# Single-residue changes in a nanobody against a Bacteroidales nucleotidyl transferase domain protein

The starting design was a 122-residue nanobody (VHH), modelled against a polymerase nucleotidyl transferase domain-containing protein from Bacteroidales.

Starting design: EVQVVESGGGLVQPGGSLRLSCAASGFTISSEYTMLGWYRQAPGNQHERVAIIDNDGNTYYPDSVKGRFTISRDNAKNTGYLQMNSLKSEDTAVYYCATAGGEYTTYRFSYWGQGTQVTVSS

Target: MMKTKNEYIADVRQFKERFASKYGIRSIGIFGSVARGEHRLDSDLDVFVELEEADPFTMFDIREALESLCGCKVDLLRLRKGLRDLLLKRIEQDGIYI

Predicted complex (target, then binder):
Amino acid sequence: MMKTKNEYIADVRQFKERFASKYGIRSIGIFGSVARGEHRLDSDLDVFVELEEADPFTMFDIREALESLCGCKVDLLRLRKGLRDLLLKRIEQDGIYI
Amino acid sequence: EVQVVESGGGLVQPGGSLRLSCAASGFTISSEYTMLGWYRQAPGNQHERVAIIDNDGNTYYPDSVKGRFTISRDNAKNTGYLQMNSLKSEDTAVYYCATAGGEYTTYRFSYWGQGTQVTVSS
Repeated sequence: MMKTKNEYIADVRQFKERFASKYGIRSIGIFGSVARGEHRLDSDLDVFVELEEADPFTMFDIREALESLCGCKVDLLRLRKGLRDLLLKRIEQDGIYI
Repeated sequence: EVQVVESGGGLVQPGGSLRLSCAASGFTISSEYTMLGWYRQAPGNQHERVAIIDNDGNTYYPDSVKGRFTISRDNAKNTGYLQMNSLKSEDTAVYYCATAGGEYTTYRFSYWGQGTQVTVSS
């Protein structure tokens, strides 16, 4: 059964409420096909996060926890200085902060 | 076609050292977005991440191995390494090398080796 955009938003909001302090998350949101309402059954969920401290261990943990909660593959992007302009543009165009 | 093969495991006494190798083929471990990681798994436990080297060469370790383990890579040989010093019985596990990367960092290790056994006992 394919989840809707709003169901994914609810999952990510639940994740934020439960784990943002644990992982040091300043902001989290979705982008890409789910955020545009164009996703298909096999679509990944594109998620962006801003962290208090850069830590790839934390990023791997966040992705795994999001996949467990959302029930699909998650492509996780860390917002940071030096992020490629194309990726920043996608977030600015399609991003939904949660 | 992508292949990752670990080697260098063995039996050592507490306080000893081992160097694990991770030979990669079918992709380049030094690309702009590629990360290399070492994981370990003891019987009955989940995988534990024990070292990551990112595309800029920065290294990251959990407190359990910090100061004792060193991850590195030799880009010319397309090979990663884990130097393990001051080994303890708690370090006994199968050690896996894994790689992540692509057009941008995905924080998902996609290619895993078969594992190499490290046993620390007196």

All structures and binding outcomes described here were computed, and none was measured. Residues are numbered sequentially along each chain, not by an antibody scheme.

The nanobody sat over a hydrophobic helical patch formed by target P56, F57, M59 and F60, covering it with M35 of CDR1, I52 and Y60 of CDR2, Y107 and F109 of CDR3, and framework residues R49 and P62. Nearby, binder R108 formed salt bridges with target E67 and D75, and binder E32 and Y33 engaged target R84. Each change was made to the best design so far, called the parent sequence, and compared with it.

Trial 1. R108L, in CDR3, was expected to weaken binding. Besides its two salt bridges, the arginine had hydrogen-bonded to the backbone of target V74 and rested against R63. Leucine can make none of the polar contacts, and the variant could not be placed reliably. Those contacts apparently outweighed any repulsion from the nearby target R63 and K73.

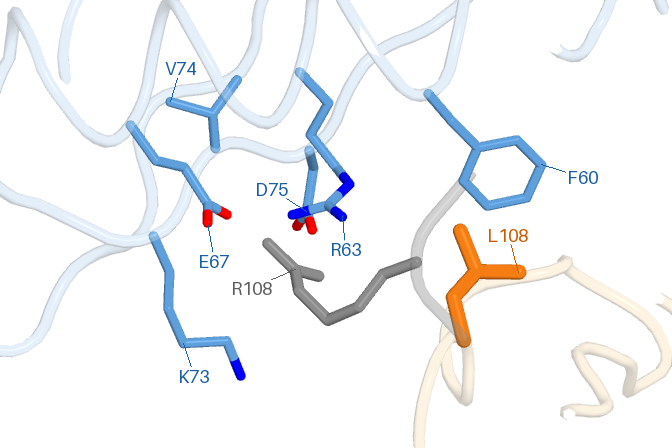
R108L overlaid on the parent pose, with the old side chain gray, the new one orange, and target residues including R63, E67, V74 and D75 blue. These views use one predicted model apiece and draw its polar contacts as dashes; the text counts only contacts that most of the models share.

Trial 2. Here Y33I, in CDR1, was examined, and predicted binding was essentially unaffected. The tyrosine had lain against target R84 and hydrogen-bonded to it, whereas isoleucine made no lasting contact. That interaction therefore seemed dispensable, and the parent sequence was kept.

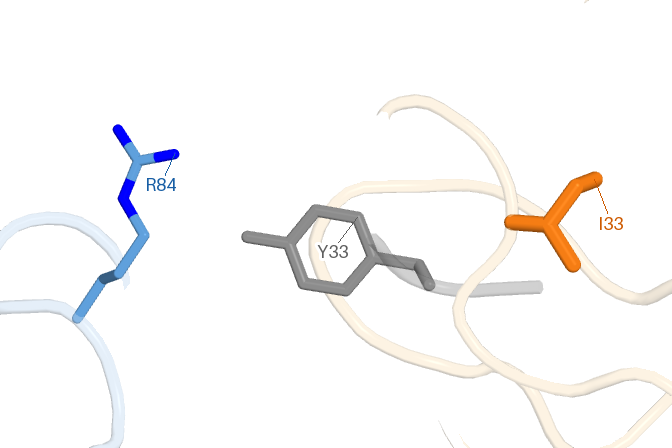
Y33I beside target R84.

Trial 3. With E103D, in CDR3, recognition of the target was predicted to continue largely unaltered. The glutamate had only grazed target R84, and the shorter aspartate had no consistent partner. There was probably little to lose.

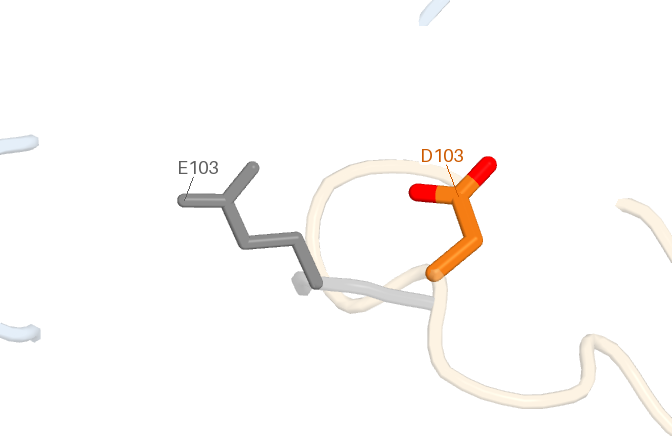
E103D, with no target residue close enough to be drawn.

Trial 4. For modelled binding, Y107E in CDR3 was harmful. The tyrosine had covered target P56, M59 and F60 while its backbone hydrogen-bonded to R63. The glutamate variant yielded no dependable binding mode, plausibly because it put a charge where an aromatic ring had shielded nonpolar surface.

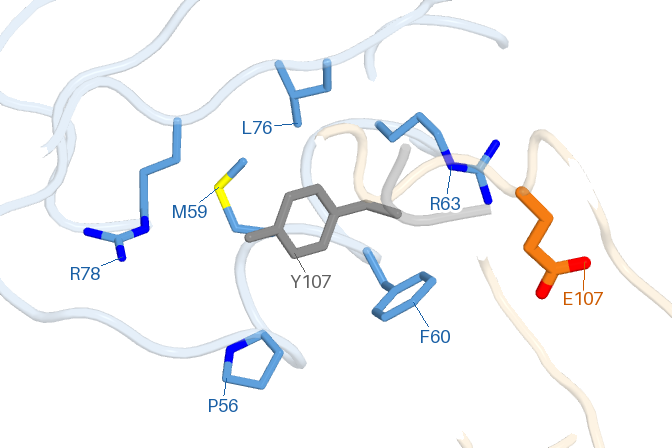
Y107E overlaid on the parent pose, near target P56, M59, F60 and R63.

Trial 5. Y107K was expected to weaken binding severely. Again the ring that had covered the hydrophobic patch was removed, and the complex could not be modelled with confidence. Both charges thus fared poorly here, and repulsion from target R63 may have made lysine the more costly.

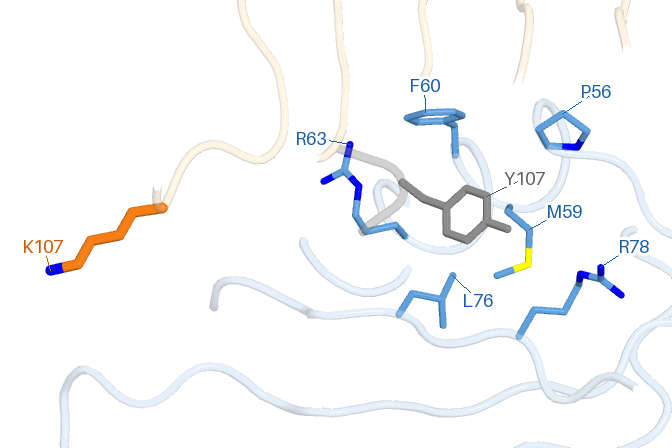
Y107K overlaid on the parent pose, near target P56, M59, F60 and R63.

Trial 6. F109P, in CDR3, was examined next and left computed binding about the same. Proline touched target F60, as phenylalanine had. Binder A100, E103 and Y107 gained contacts with target F60, R80 and L76, respectively, while binder R108 lost its bonds to target V74 and D75. These gains and losses may have cancelled, and the change was not kept.

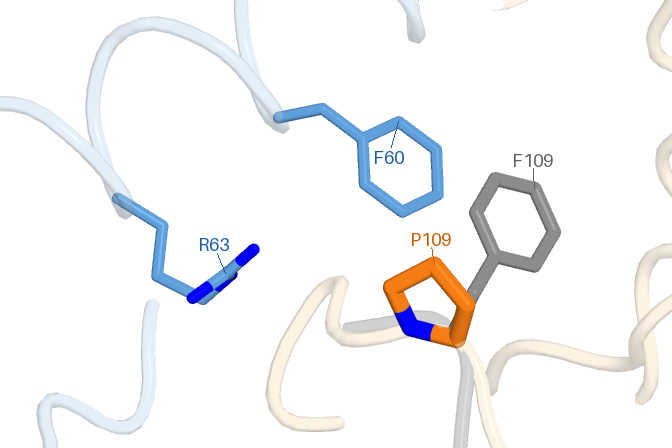
F109P with target F60 and R63.

Trial 7. When F109W was made, predicted recognition of the target improved. Tryptophan kept the contact with target F60, and its larger ring may have covered that residue more fully. Binder R49 also gained a hydrogen bond to the backbone of target F57, giving up its contact with F60 and its salt bridge with E64. The variant became the parent sequence.

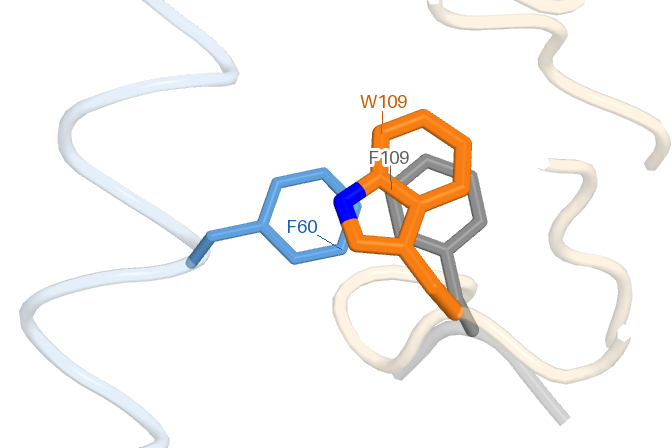
F109W beside target F60.

Trial 8. For predicted binding, W109Y was very harmful. Tryptophan had rested on target F60, but with tyrosine no reliable placement was found. A hydroxyl group might be poorly accommodated at a site that had accepted phenylalanine, proline and tryptophan, although the contacts did not explain so large a loss. Binder W109 was retained.

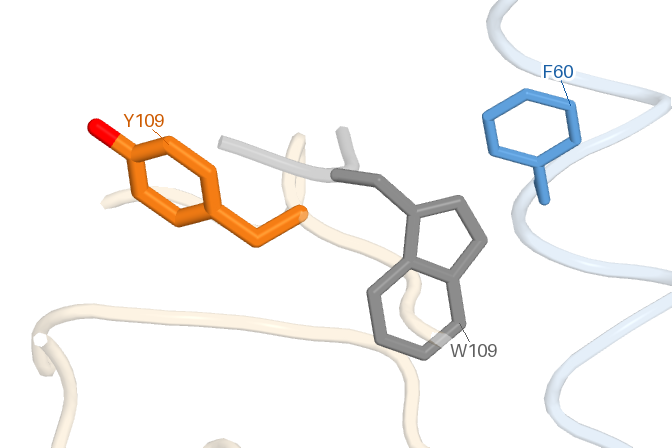
W109Y beside target F60.

Trial 9. Y60T, in CDR2, was expected to improve binding greatly. Tyrosine had lain across target P56 and F57. Threonine still touched F57 and added hydrogen bonds to its backbone and to target D55. Binder D54 and D56 also gained salt bridges with target R78, and target P56 now met binder D54 instead of Y107. The smaller polar side chain may have let CDR2 settle closer to the target. The change joined F109W in the parent sequence.

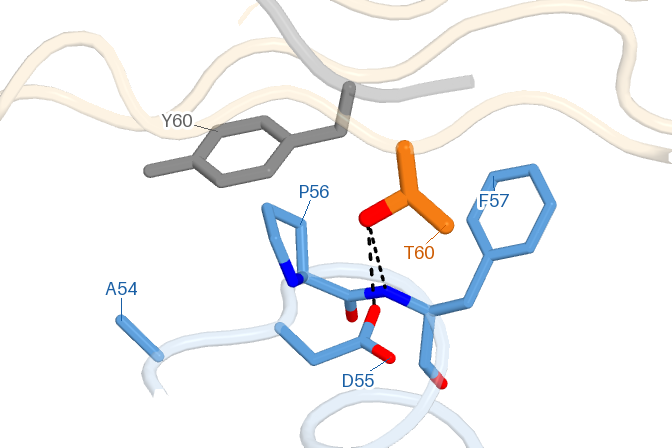
Y60T with target A54, D55, P56 and F57.

Trial 10. Here T60V was examined, and modelled binding was diminished. Valine lay against target P56 and F57 but lacked threonine's two hydrogen bonds, and binder N58 and E103 lost packing against target P56 and R84, respectively. Because valine has nearly the shape of threonine, the comparison suggested that the hydroxyl mattered, beyond small size alone.

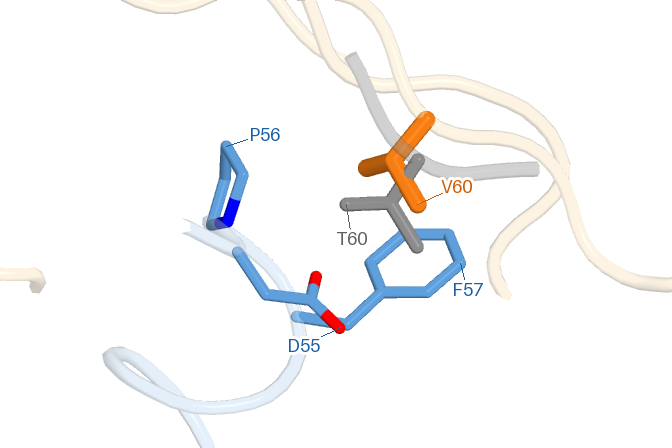
T60V with target D55, P56 and F57.

Trial 11. With T105Y, in CDR3, recognition was predicted to remain much as it was. Threonine had only brushed target L76, whereas tyrosine lay along the target strand at D75, L76 and L77, with a backbone-to-backbone hydrogen bond to L76. However, binder D54 lost its salt bridge with target R78, and binder E103 its salt bridge and packing with target R84. This may have offset the gain, and the change was not carried forward.

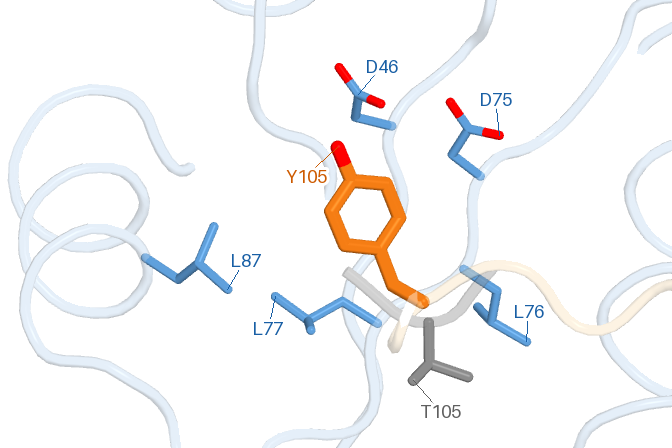
T105Y with target D46, D75, L76, L77 and L87.

Trial 12. For computed binding, T105L was inconsequential. Leucine made only glancing contact with target L76 and L77, little more than threonine had, and binder E103 no longer leaned on target R84. The added hydrophobic surface apparently went unused.

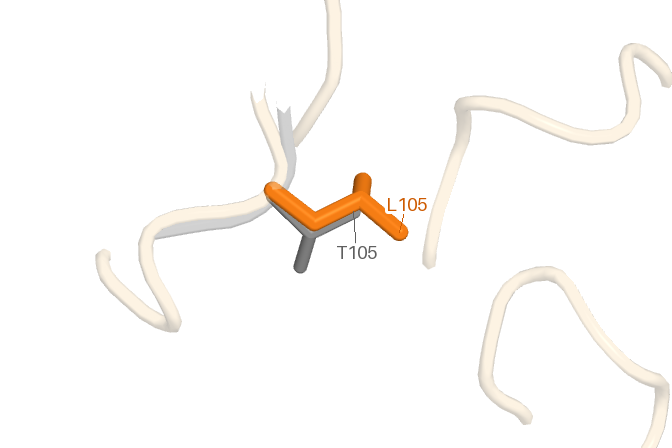
T105L, with no target residue close enough to be drawn.

Trial 13. D56Y, in CDR2, was expected to weaken binding. The aspartate had formed salt bridges with both target R78 and R80. Tyrosine stayed against R80 and hydrogen-bonded to it, but could replace neither ion pair. Binder D54 also lost its bridge to target R78, and binder N58 came away from target A54 and P56. A new contact between binder T60 and target P56 evidently did not compensate.

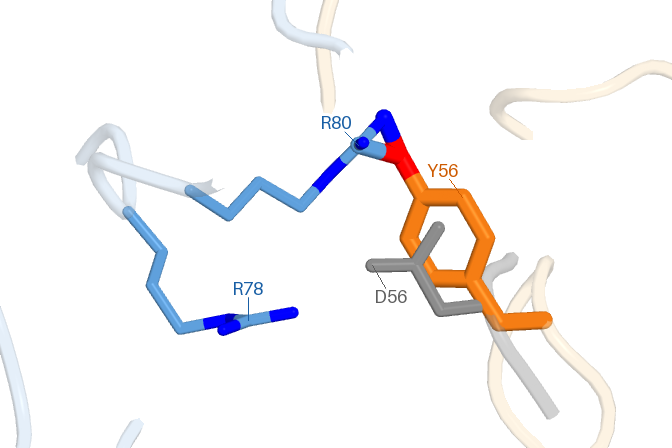
D56Y with target R78 and R80.

Trial 14. D56Q was then examined, and it diminished predicted binding. Like tyrosine, glutamine touched and hydrogen-bonded to target R80, while both of the aspartate's salt bridges disappeared, along with the one from binder D54 to target R78. Similar losses with two very different neutral residues suggested that the negative charge was what counted.

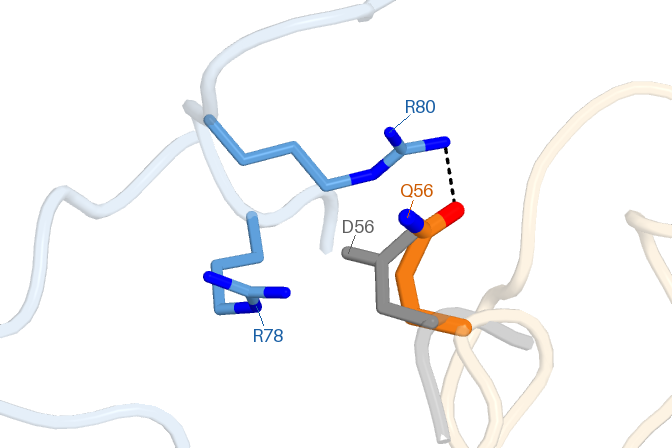
D56Q with target R78 and R80.

Trial 15. When I52R was made in CDR2, modelled recognition deteriorated sharply. Isoleucine had fitted against target P56, F57 and F60, at the heart of the hydrophobic patch, and the arginine variant gave no convincing complex. A long, charged side chain was probably too costly to bury there.

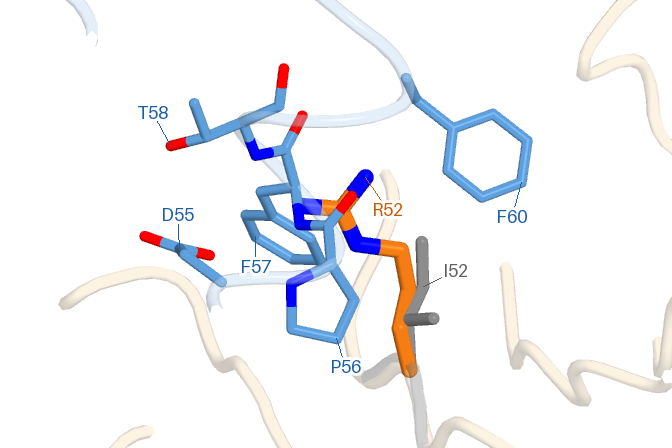
I52R overlaid on the parent pose, near target P56, F57 and F60.

Trial 16. For predicted binding, T105R in CDR3 made little difference. In place of threonine's faint contact with target L76, arginine brought a positive charge near target R80, and binder E103 lost its packing against target R84. Any repulsion seemed to be tolerated, perhaps because the side chain could remain in solvent.

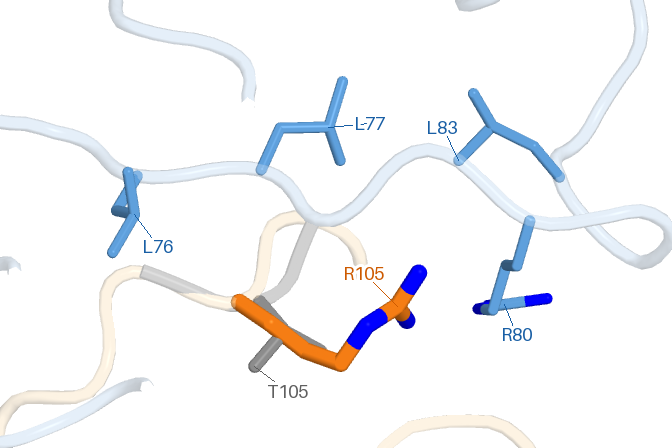
T105R with target L76, L77, R80 and L83.

Trial 17. N55D, in CDR2, was expected to improve binding. Asparagine had scarcely reached target R80, whereas the similarly sized aspartate formed a salt bridge with it. Meanwhile, binder E103 exchanged its salt bridge and packing with target R84 for a backbone hydrogen bond. The gain most likely came from a third consecutive acidic residue on the loop facing target R78 and R80. The change entered the parent sequence.

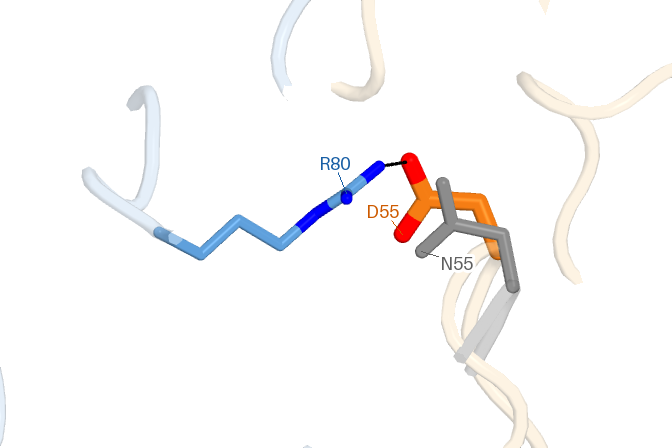
N55D beside target R80.

Trial 18. T105Y was examined again in this new parent sequence, and computed binding was essentially unaffected. Where threonine had skimmed target L76 and L77, tyrosine contacted D75, L76, L77 and L87 and made the backbone hydrogen bond with L76. In exchange, binder Y104 lost its contacts with target D46 and L77, and binder E103 its hydrogen bond to target R84. New contacts again seemed to displace existing ones, and threonine was kept.

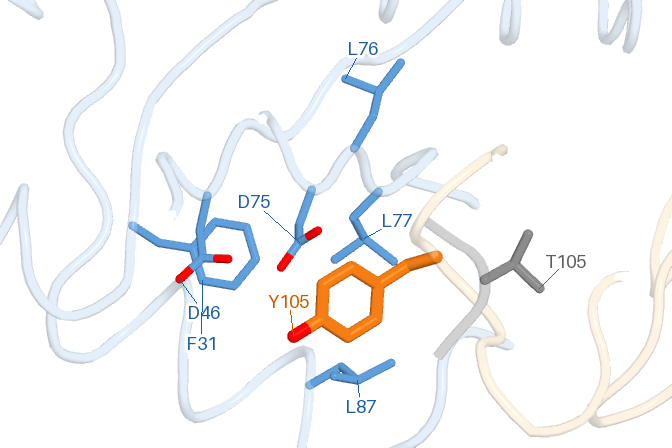
T105Y with target F31, D46, D75, L76, L77 and L87.

The best design overall carried N55D, Y60T and F109W. Its interface was modelled with confidence, and it was predicted to bind far better than the starting design.

Final design: EVQVVESGGGLVQPGGSLRLSCAASGFTISSEYTMLGWYRQAPGNQHERVAIIDDDGNTTYPDSVKGRFTISRDNAKNTGYLQMNSLKSEDTAVYYCATAGGEYTTYRWSYWGQGTQVTVSS

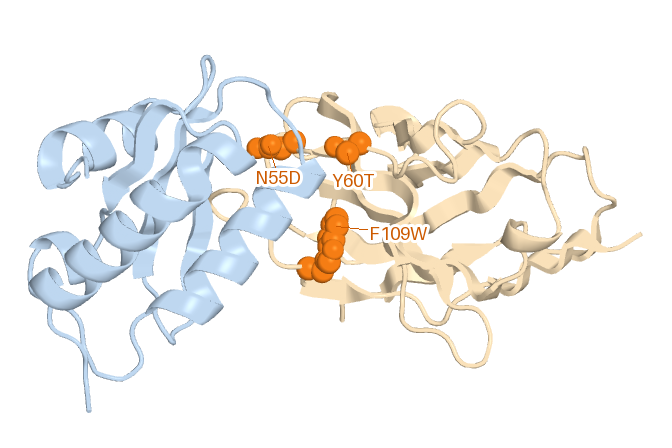
The whole final complex, with the target pale blue, the binder pale orange and the side chains that differ from the start as orange spheres.

Taken together, the predictions favored nonpolar cover for the target helix bearing P56, F57, M59 and F60, supplied by the binder's aliphatic I52 and aromatic Y107 and W109. At the edge of that patch they favored threonine at binder position 60, small and able to hydrogen-bond to target D55. Around it they favored complementary charges: aspartates at binder positions 54 to 56 facing target R78 and R80, and arginine at binder position 108 facing target E67 and D75. The case for binder D54 rested on contacts alone, since it was never changed.

The predictions disfavored charged residues at binder positions 52 and 107, tyrosine at 109, tyrosine or valine at 60, and removal of the charge at 56 or 108. The substitutions tried at binder positions 33, 103 and 105 were tolerated but brought no predicted gain, even when they added contacts of their own.